# Tuning a nanobody against a streptococcal TetR regulator

The target is a TetR family transcriptional regulator from Streptococcus: MTSRVYASKKVIADTFFKKLEKDNFNAITISEIVGEANLSRSTFYRYFKNKYSIVQFFIEDLLDAYLLAVDEREIEDFTSLLVIYFEFWKKNKYYLELFKRHNLLDFALDIERKKFLKVLPYSDLPWHHNSSENELFADLIVIGGVWNISLYWLENDFQLEPADLAEEIVKSLSSYKIFI

The starting nanobody, numbered sequentially along its chain: QVQLVESGGGLVQPGGSLRLSCVASGFDDDDDDDAYDGWFRQAPGKEREGLSRIFVRYSRITSYSDSVKGRFTISRDNAKNTVYLQMNSLKPEDTAVYYCARGVLDDNGTISKTYWGQGTQVTVSS

Modelled complex:
Amino acid sequence: MTSRVYASKKVIADTFFKKLEKDNFNAITISEIVGEANLSRSTFYRYFKNKYSIVQFFIEDLLDAYLLAVDEREIEDFTSLLVIYFEFWKKNKYYLELFKRHNLLDFALDIERKKFLKVLPYSDLPWHHNSSENELFADLIVIGGVWNISLYWLENDFQLEPADLAEEIVKSLSSYKIFI
Amino acid sequence: QVQLVESGGGLVQPGGSLRLSCVASGFDDDDDDDAYDGWFRQAPGKEREGLSRIFVRYSRITSYSDSVKGRFTISRDNAKNTVYLQMNSLKPEDTAVYYCARGVLDDNGTISKTYWGQGTQVTVSS
């Protein structure tokens, strides 16, 4: 994606998310979004199909920032990945709360799953073994489980610190080896 | 026209080191967003074996097969669009043709297309 295309998409997405602070998702019109972004409706439809595709872009952009943070820190273990992940969502908890308010949490999981399936199966991770057959479903369990834990954490006002939450998850998952 | 060109192969004694290079050219910027570079090898009469992967966009997120972990290091120079394989503590069993590849991923994380280099011979022998 060119930097000009990205900049245009970003302006539209930021405008839309600003309006979501005060207005209902269904009540916000494309005309309102483009008017406030100082863009045309034809420019909007060049980049986006509908309001859900704006949400998709916004979440993908957030997850890119997470993956770049992981990349910069050269993390090679699961606990450290989780710490960065929970630090990231605590920093961005305002958007998690918006997703919850507007019934977008299931949609966000779908986007996160697709994004992380491009990375996790091809990375060295503690649950990856010599058998490539098991890595997909193990990755899906981790993606879904960690997301569900994040929603629980949000609902409990982020009580545990990111490092403590990551340690509790790893400790809990280590217990599964006893049952399998 | 996309191209991957390996170099750096040759003859080396057991315990020695080699550094392979793979220069990528002709790839679209959009292809780089959801792609990895990888090193593979194939010995005569054996199946092609994946050795290591590195993401084009996240160049410090890597993986290694058990057969080379700790001995081989993958790295990438984004400015040169070049991927490297540093091979240390080489064994006669590492003798093979070494290939670089670029895998492009679809939205489901499945490899939609793989581009292969021509290969470079590595021979580990006394």

Nothing here is measured in a lab: every structure and every effect is a computer prediction.

## Step 1: Y58→G

The predicted effect of Y58→G on binding is strongly unfavorable. This CDR2 tyrosine hydrogen-bonds to target D64 and rests against L67, L68 and D71 on the same helix. Glycine has no side chain to do either job, and the variant cannot be placed reliably on the target. Y58 looks like an anchor, and it stays.

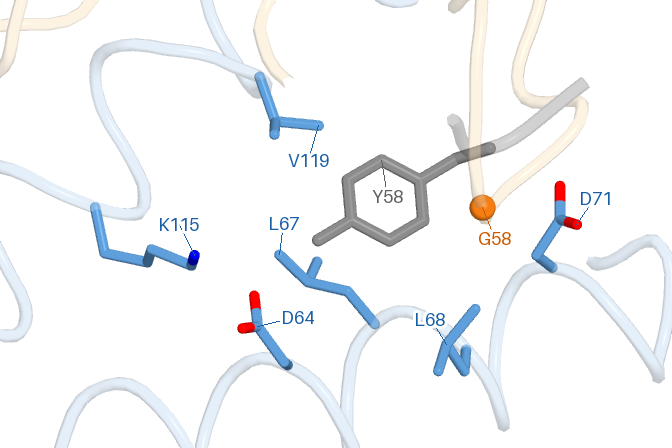
Y58→G laid onto the earlier pose near target D64, L67, L68 and D71, with the old side chain gray, the new residue orange and the target blue. Here and below, any dashes link polar atoms that lie close in one sampled model; a bond that most other predictions lack is treated as absent in the text.

## Step 2: D30→V, R53→V and I111→W

For predicted binding, D30→V, R53→V and I111→W together are very detrimental. Binder D30 hydrogen-bonds to the backbone of target M1, while binder R53 and I111 lie against target Y122. Valine's side chain cannot hydrogen-bond, and tryptophan may crowd the tyrosine, but no dependable complex emerges to show which matters. The starting design stands.

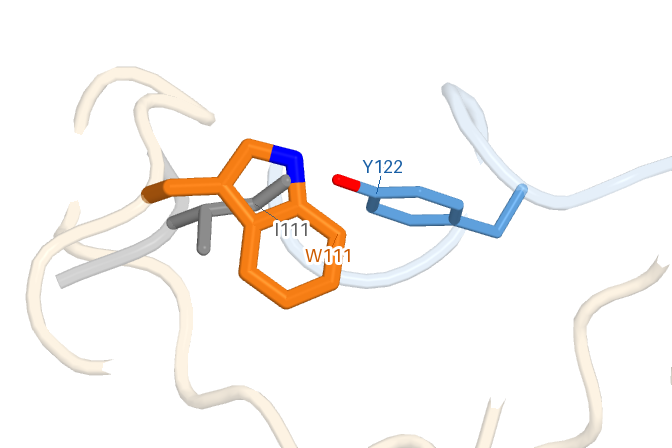
I111→W beside target Y122.

## Step 3: S59→P and T110→R

The variant with S59→P and T110→R is predicted to enhance affinity. Binder S59 makes a backbone hydrogen bond to target D71, which proline only grazes. Binder position 110 just brushes target Y122, before and after. These contacts don't explain the gain, though proline may stiffen CDR2 in a useful shape. Both mutations carry forward.

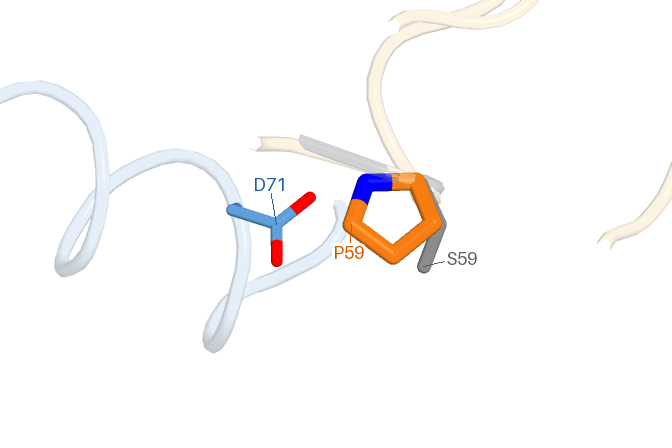
S59→P beside target D71.

## Step 4: R57→H, G109→T and I111→W

With R57→H, G109→T and I111→W, the modelled association seems to deteriorate sharply, leaving no clear binding arrangement. Histidine, mostly uncharged, is a poor substitute in the salt bridge from binder R57 to target D64. In CDR3, the backbone of G109 hydrogen-bonds to target Y122 and I111 skims it, so larger residues may not fit. All three are dropped.

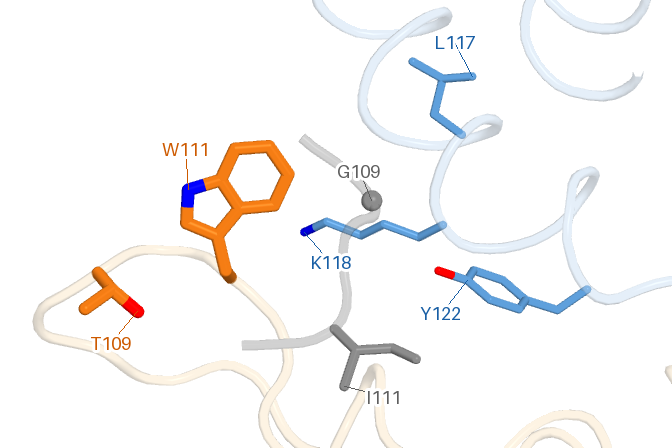
I111→W and G109→T laid onto the earlier pose, with target L117, K118 and Y122.

## Step 5: F55→D and R60→N

Pairing F55→D with R60→N has a very unfavorable computed effect on binding. Binder F55 covers target V119 and Y122, while binder R60 contacts target D71 and pairs with E74. The variant's placement is uncertain, but burying aspartate's charge against a greasy patch is a plausible cost. Neither mutation is kept.

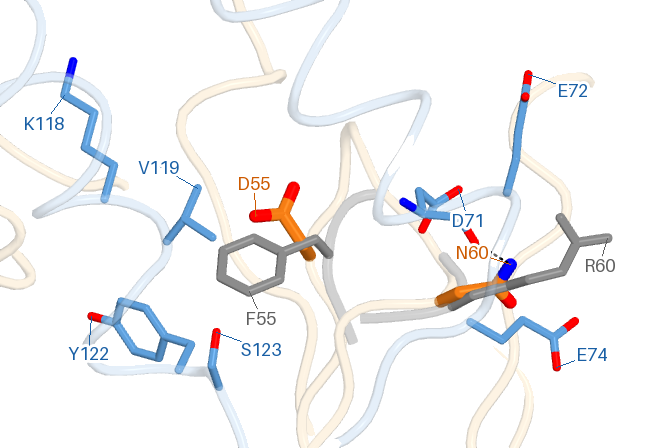
R60→N and F55→D with target D71, E74, V119 and Y122.

## Step 6: R57→N, Y58→N and L105→F

For binding to the target, R57→N, Y58→N and L105→F are predicted to be highly detrimental as a set. The asparagines remove the charge facing target D64 and the ring lying along its helix. Binder L105, which sits against target K118 and Y122, grows bulkier. No trustworthy complex results, though step 1 suggests that losing Y58 could be enough. The set is discarded.

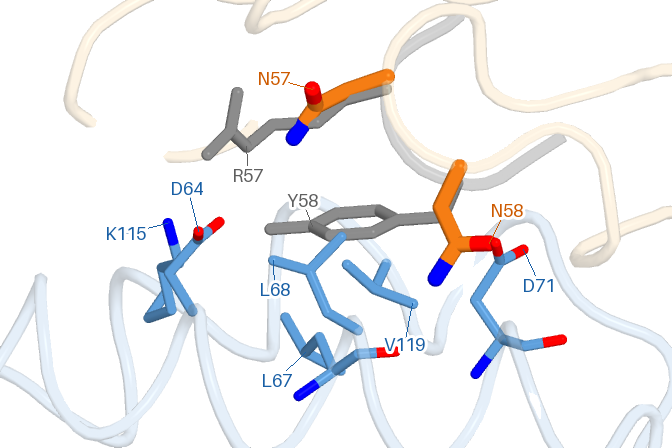
Y58→N and R57→N laid onto the earlier pose, with target D64, L67, L68 and D71.

## Step 7: D33→W and D107→Y

The variant with D33→W and D107→Y is expected to have much lower affinity. Binder D33 hardly meets target M1, but binder D107 forms a salt bridge with target K118 that tyrosine cannot reproduce. The lost charge or the added bulk could be responsible, and the new geometry is too uncertain to say. Both aspartates stay.

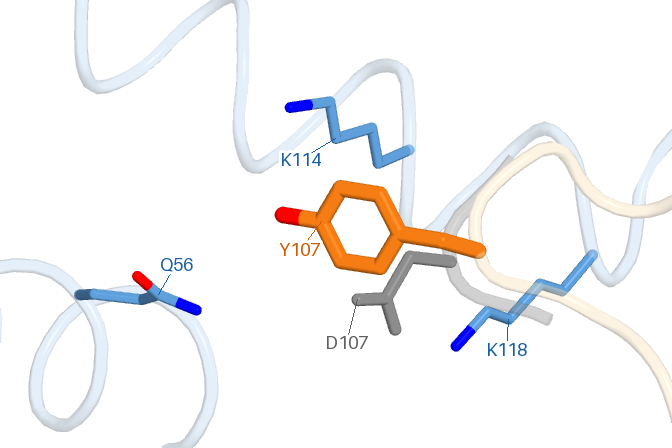
D107→Y with target Q56, K114 and K118.

## Step 8: F55→W and R60→N

With F55→W and R60→N, predicted association seems to weaken greatly. The tryptophan keeps target V119 but trades Y122 for K118. The asparagine holds on to target D71 but loses the salt bridge to E74. Binder R57 also ends up near target K115, where like charges may repel. Any of these could contribute, and the pair is set aside.

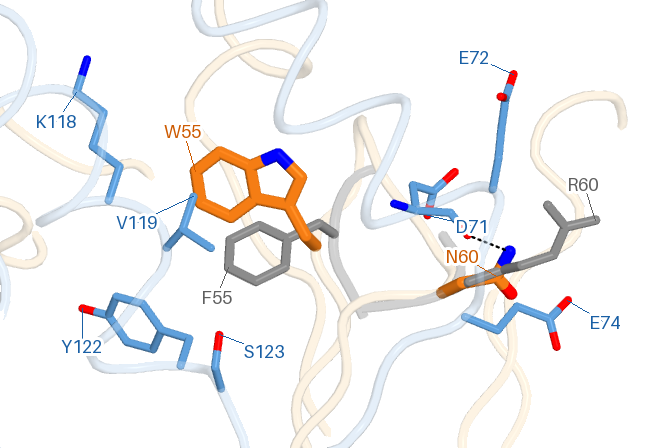
R60→N and F55→W with target D71, E74, K118, V119 and Y122.

## Step 9: G103→A

The predicted effect of G103→A on binding is strongly favorable. Neither residue at this CDR3 position makes lasting contact with the target. Elsewhere, however, binder R57 settles against target D64, and binder T62 gains a backbone-to-backbone hydrogen bond with target D124. Alanine is less flexible than glycine, so it may act indirectly by steadying the binder. It joins the best design so far.

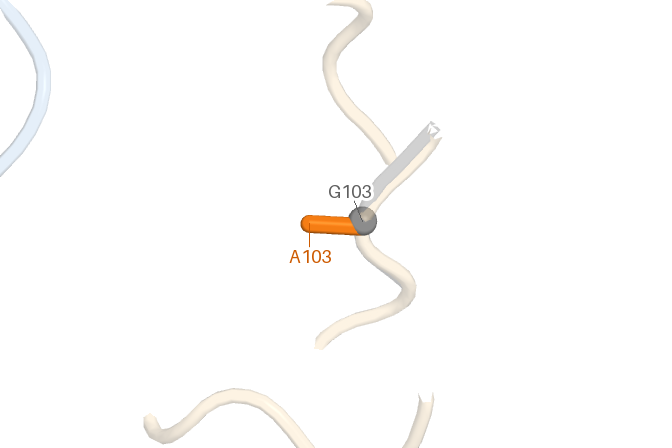
G103→A, with no target residue close enough to draw.

## Step 10: F55→I, I61→F and V104→I

For modelled binding, F55→I, I61→F and V104→I together are beneficial. Binder I61 contacts target D71 and V119. Phenylalanine gives up D71 but spans L67, V70, V119, S123 and L125. Binder I55 keeps target V119 and lets go of Y122, while binder position 104 stays out of contact.

Binder Y58 also gains contact with target V119 and a hydrogen bond to K115, and binder K69 forms a salt bridge with target D124. Better filling of a largely hydrophobic pocket by F61 is an appealing explanation, but no variant isolates it. All three carry forward.

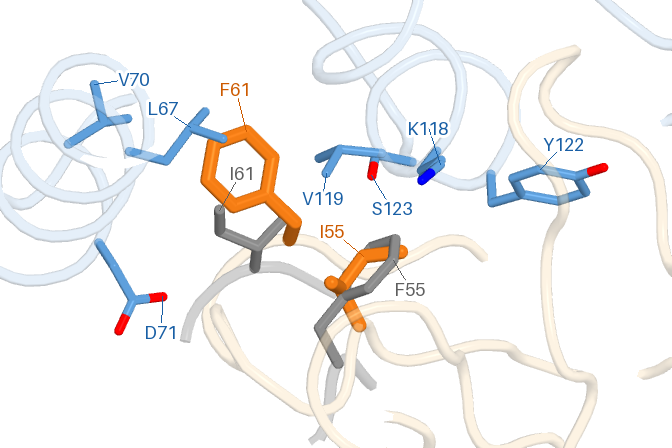
I61→F and F55→I with target L67, V70, V119, Y122 and S123.

## Step 11: R60→W and F61→V

The variant with R60→W and F61→V is computed to lose a great deal of affinity. Valine reaches only target V119 and S123, probably leaving the pocket underfilled. Tryptophan exchanges the arginine's hydrogen bonds with target D71 for one to the backbone of L67. Binder I55 also loses target V119, and binder Y58 loses target L68. The best design so far is unchanged.

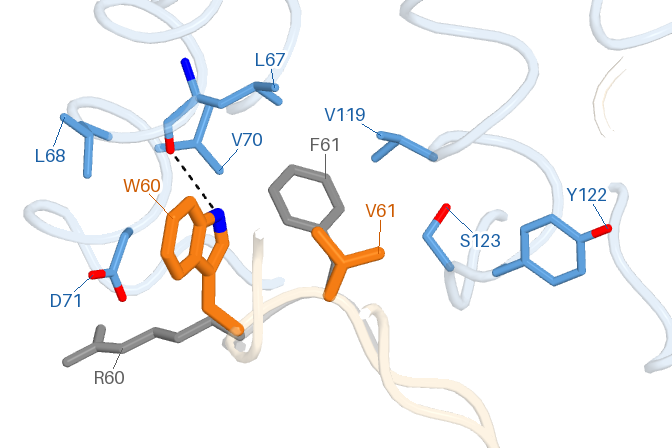
F61→V and R60→W with target L67, V70, D71, V119 and S123.

## Step 12: N108→Y

With N108→Y, the predicted association seems to hold. Both side chains only graze target L117, so the ring apparently finds little to do. Binder F61 slips away from target L125 without evident cost. With no clear gain, N108 remains.

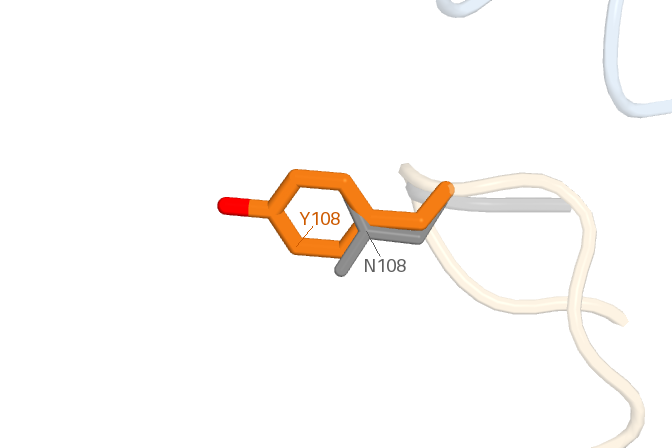
N108→Y, with no target residue near enough to show.

## Step 13: Y58→K and G109→L

The computed effect of Y58→K with G109→L is very unfavorable for binding, and no convincing complex forms. Binder Y58 by now hydrogen-bonds to target D64 and K115 and lies against L67, L68, D71 and V119. Lysine lacks that broad ring and might repel K115. Leucine may also disturb the backbone bond from binder G109 to target Y122. Neither is adopted.

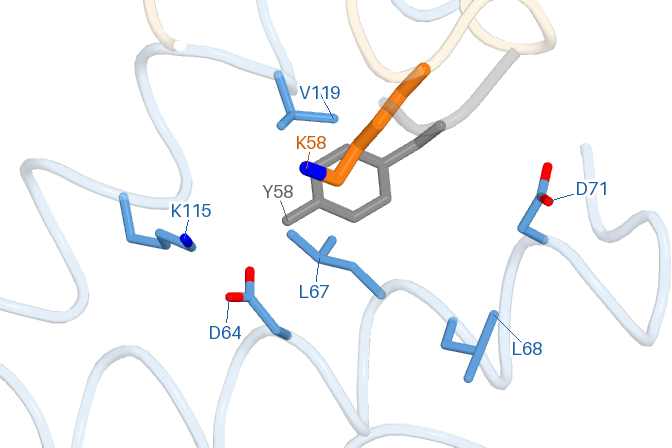
Y58→K among target D64, L67, L68, D71, K115 and V119.

## Step 14: D29→E, D33→Y and Y36→E

For predicted binding, the CDR1 trio D29→E, D33→Y and Y36→E is severely detrimental. Each adds a hydrogen bond to the target, reaching the T2 backbone, K115 and Y122 respectively. But binder F61 loses target S123 and L125, and the backbone bond of binder T62 moves from target D124 to Y122. This shift along the target loop may outweigh the new bonds. The trio is dropped.

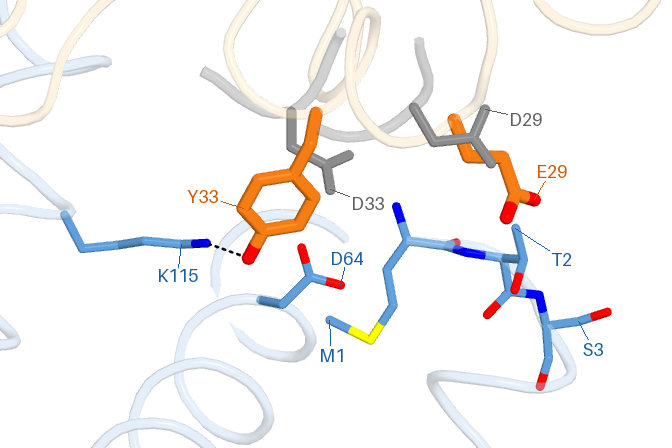
D29→E and D33→Y with target M1, T2, D64 and K115.

## Step 15: D34→Y, F61→W and T62→K

The variant with D34→Y, F61→W and T62→K is predicted to have far lower affinity. Tyrosine replaces a salt bridge to target K118 with hydrogen bonds to D64 and K115. Tryptophan reaches target L81 and L120 but leaves L125. The backbone at binder position 62 again switches from target D124 to Y122, and binder S63 and Y64 lose their hydrogen bonds to those residues. Disturbed loop pairing is a likely cost, and none of the three is kept.

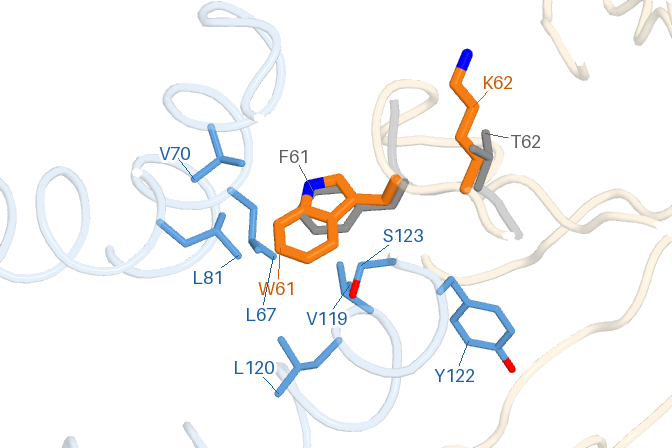
F61→W and T62→K with target L67, V70, L81, V119, L120 and Y122.

## The resulting design

The best design overall carries F55→I, S59→P, I61→F, G103→A, V104→I and T110→R. Its interface is confidently modelled, and it is predicted to bind far better than the start.

Its sequence: QVQLVESGGGLVQPGGSLRLSCVASGFDDDDDDDAYDGWFRQAPGKEREGLSRIIVRYPRFTSYSDSVKGRFTISRDNAKNTVYLQMNSLKPEDTAVYYCARAILDDNGRISKTYWGQGTQVTVSS

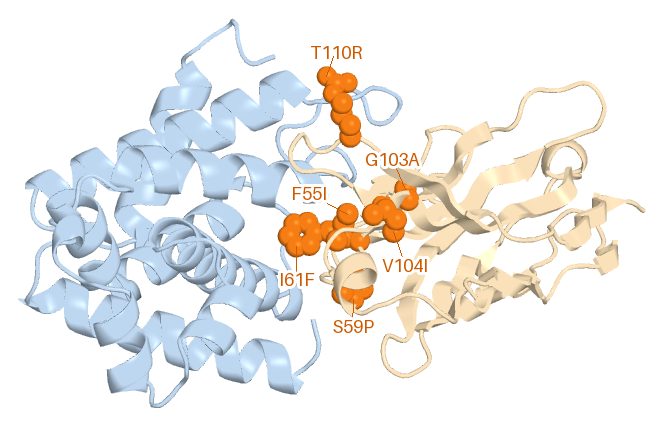
The final complex, with the target pale blue, the binder pale orange and the side chains that differ from the start as orange spheres.

## What this target wants

The predictions favor an interface centered on CDR2. The clearest case is tyrosine at binder position 58, whose ring covers target L67 and L68 while it hydrogen-bonds to D64 and K115. Hydrophobic binder residues suit the surface around target V119, with isoleucine at 55 and phenylalanine at 61 the best combination tried.

Around that core, the favored design matches charges: binder R57 with target D64, binder D34 and D107 with target K118, and binder K69 with target D124. Binder R60 holds target D71, binder residues 62 to 64 hydrogen-bond along the target's Y122 to D124 loop, and binder Y36, R53, L105 and G109 surround target Y122. Alanine is preferred to glycine at binder position 103, even without direct contact.

The predictions argue against removing the ring at 58. Less directly, since these mutations come in groups, they also disfavor putting charge at 55, shrinking 61, enlarging 109 or 111, giving up the salt bridges to target K118, and adding contacts at the price of the backbone pairing with target D124.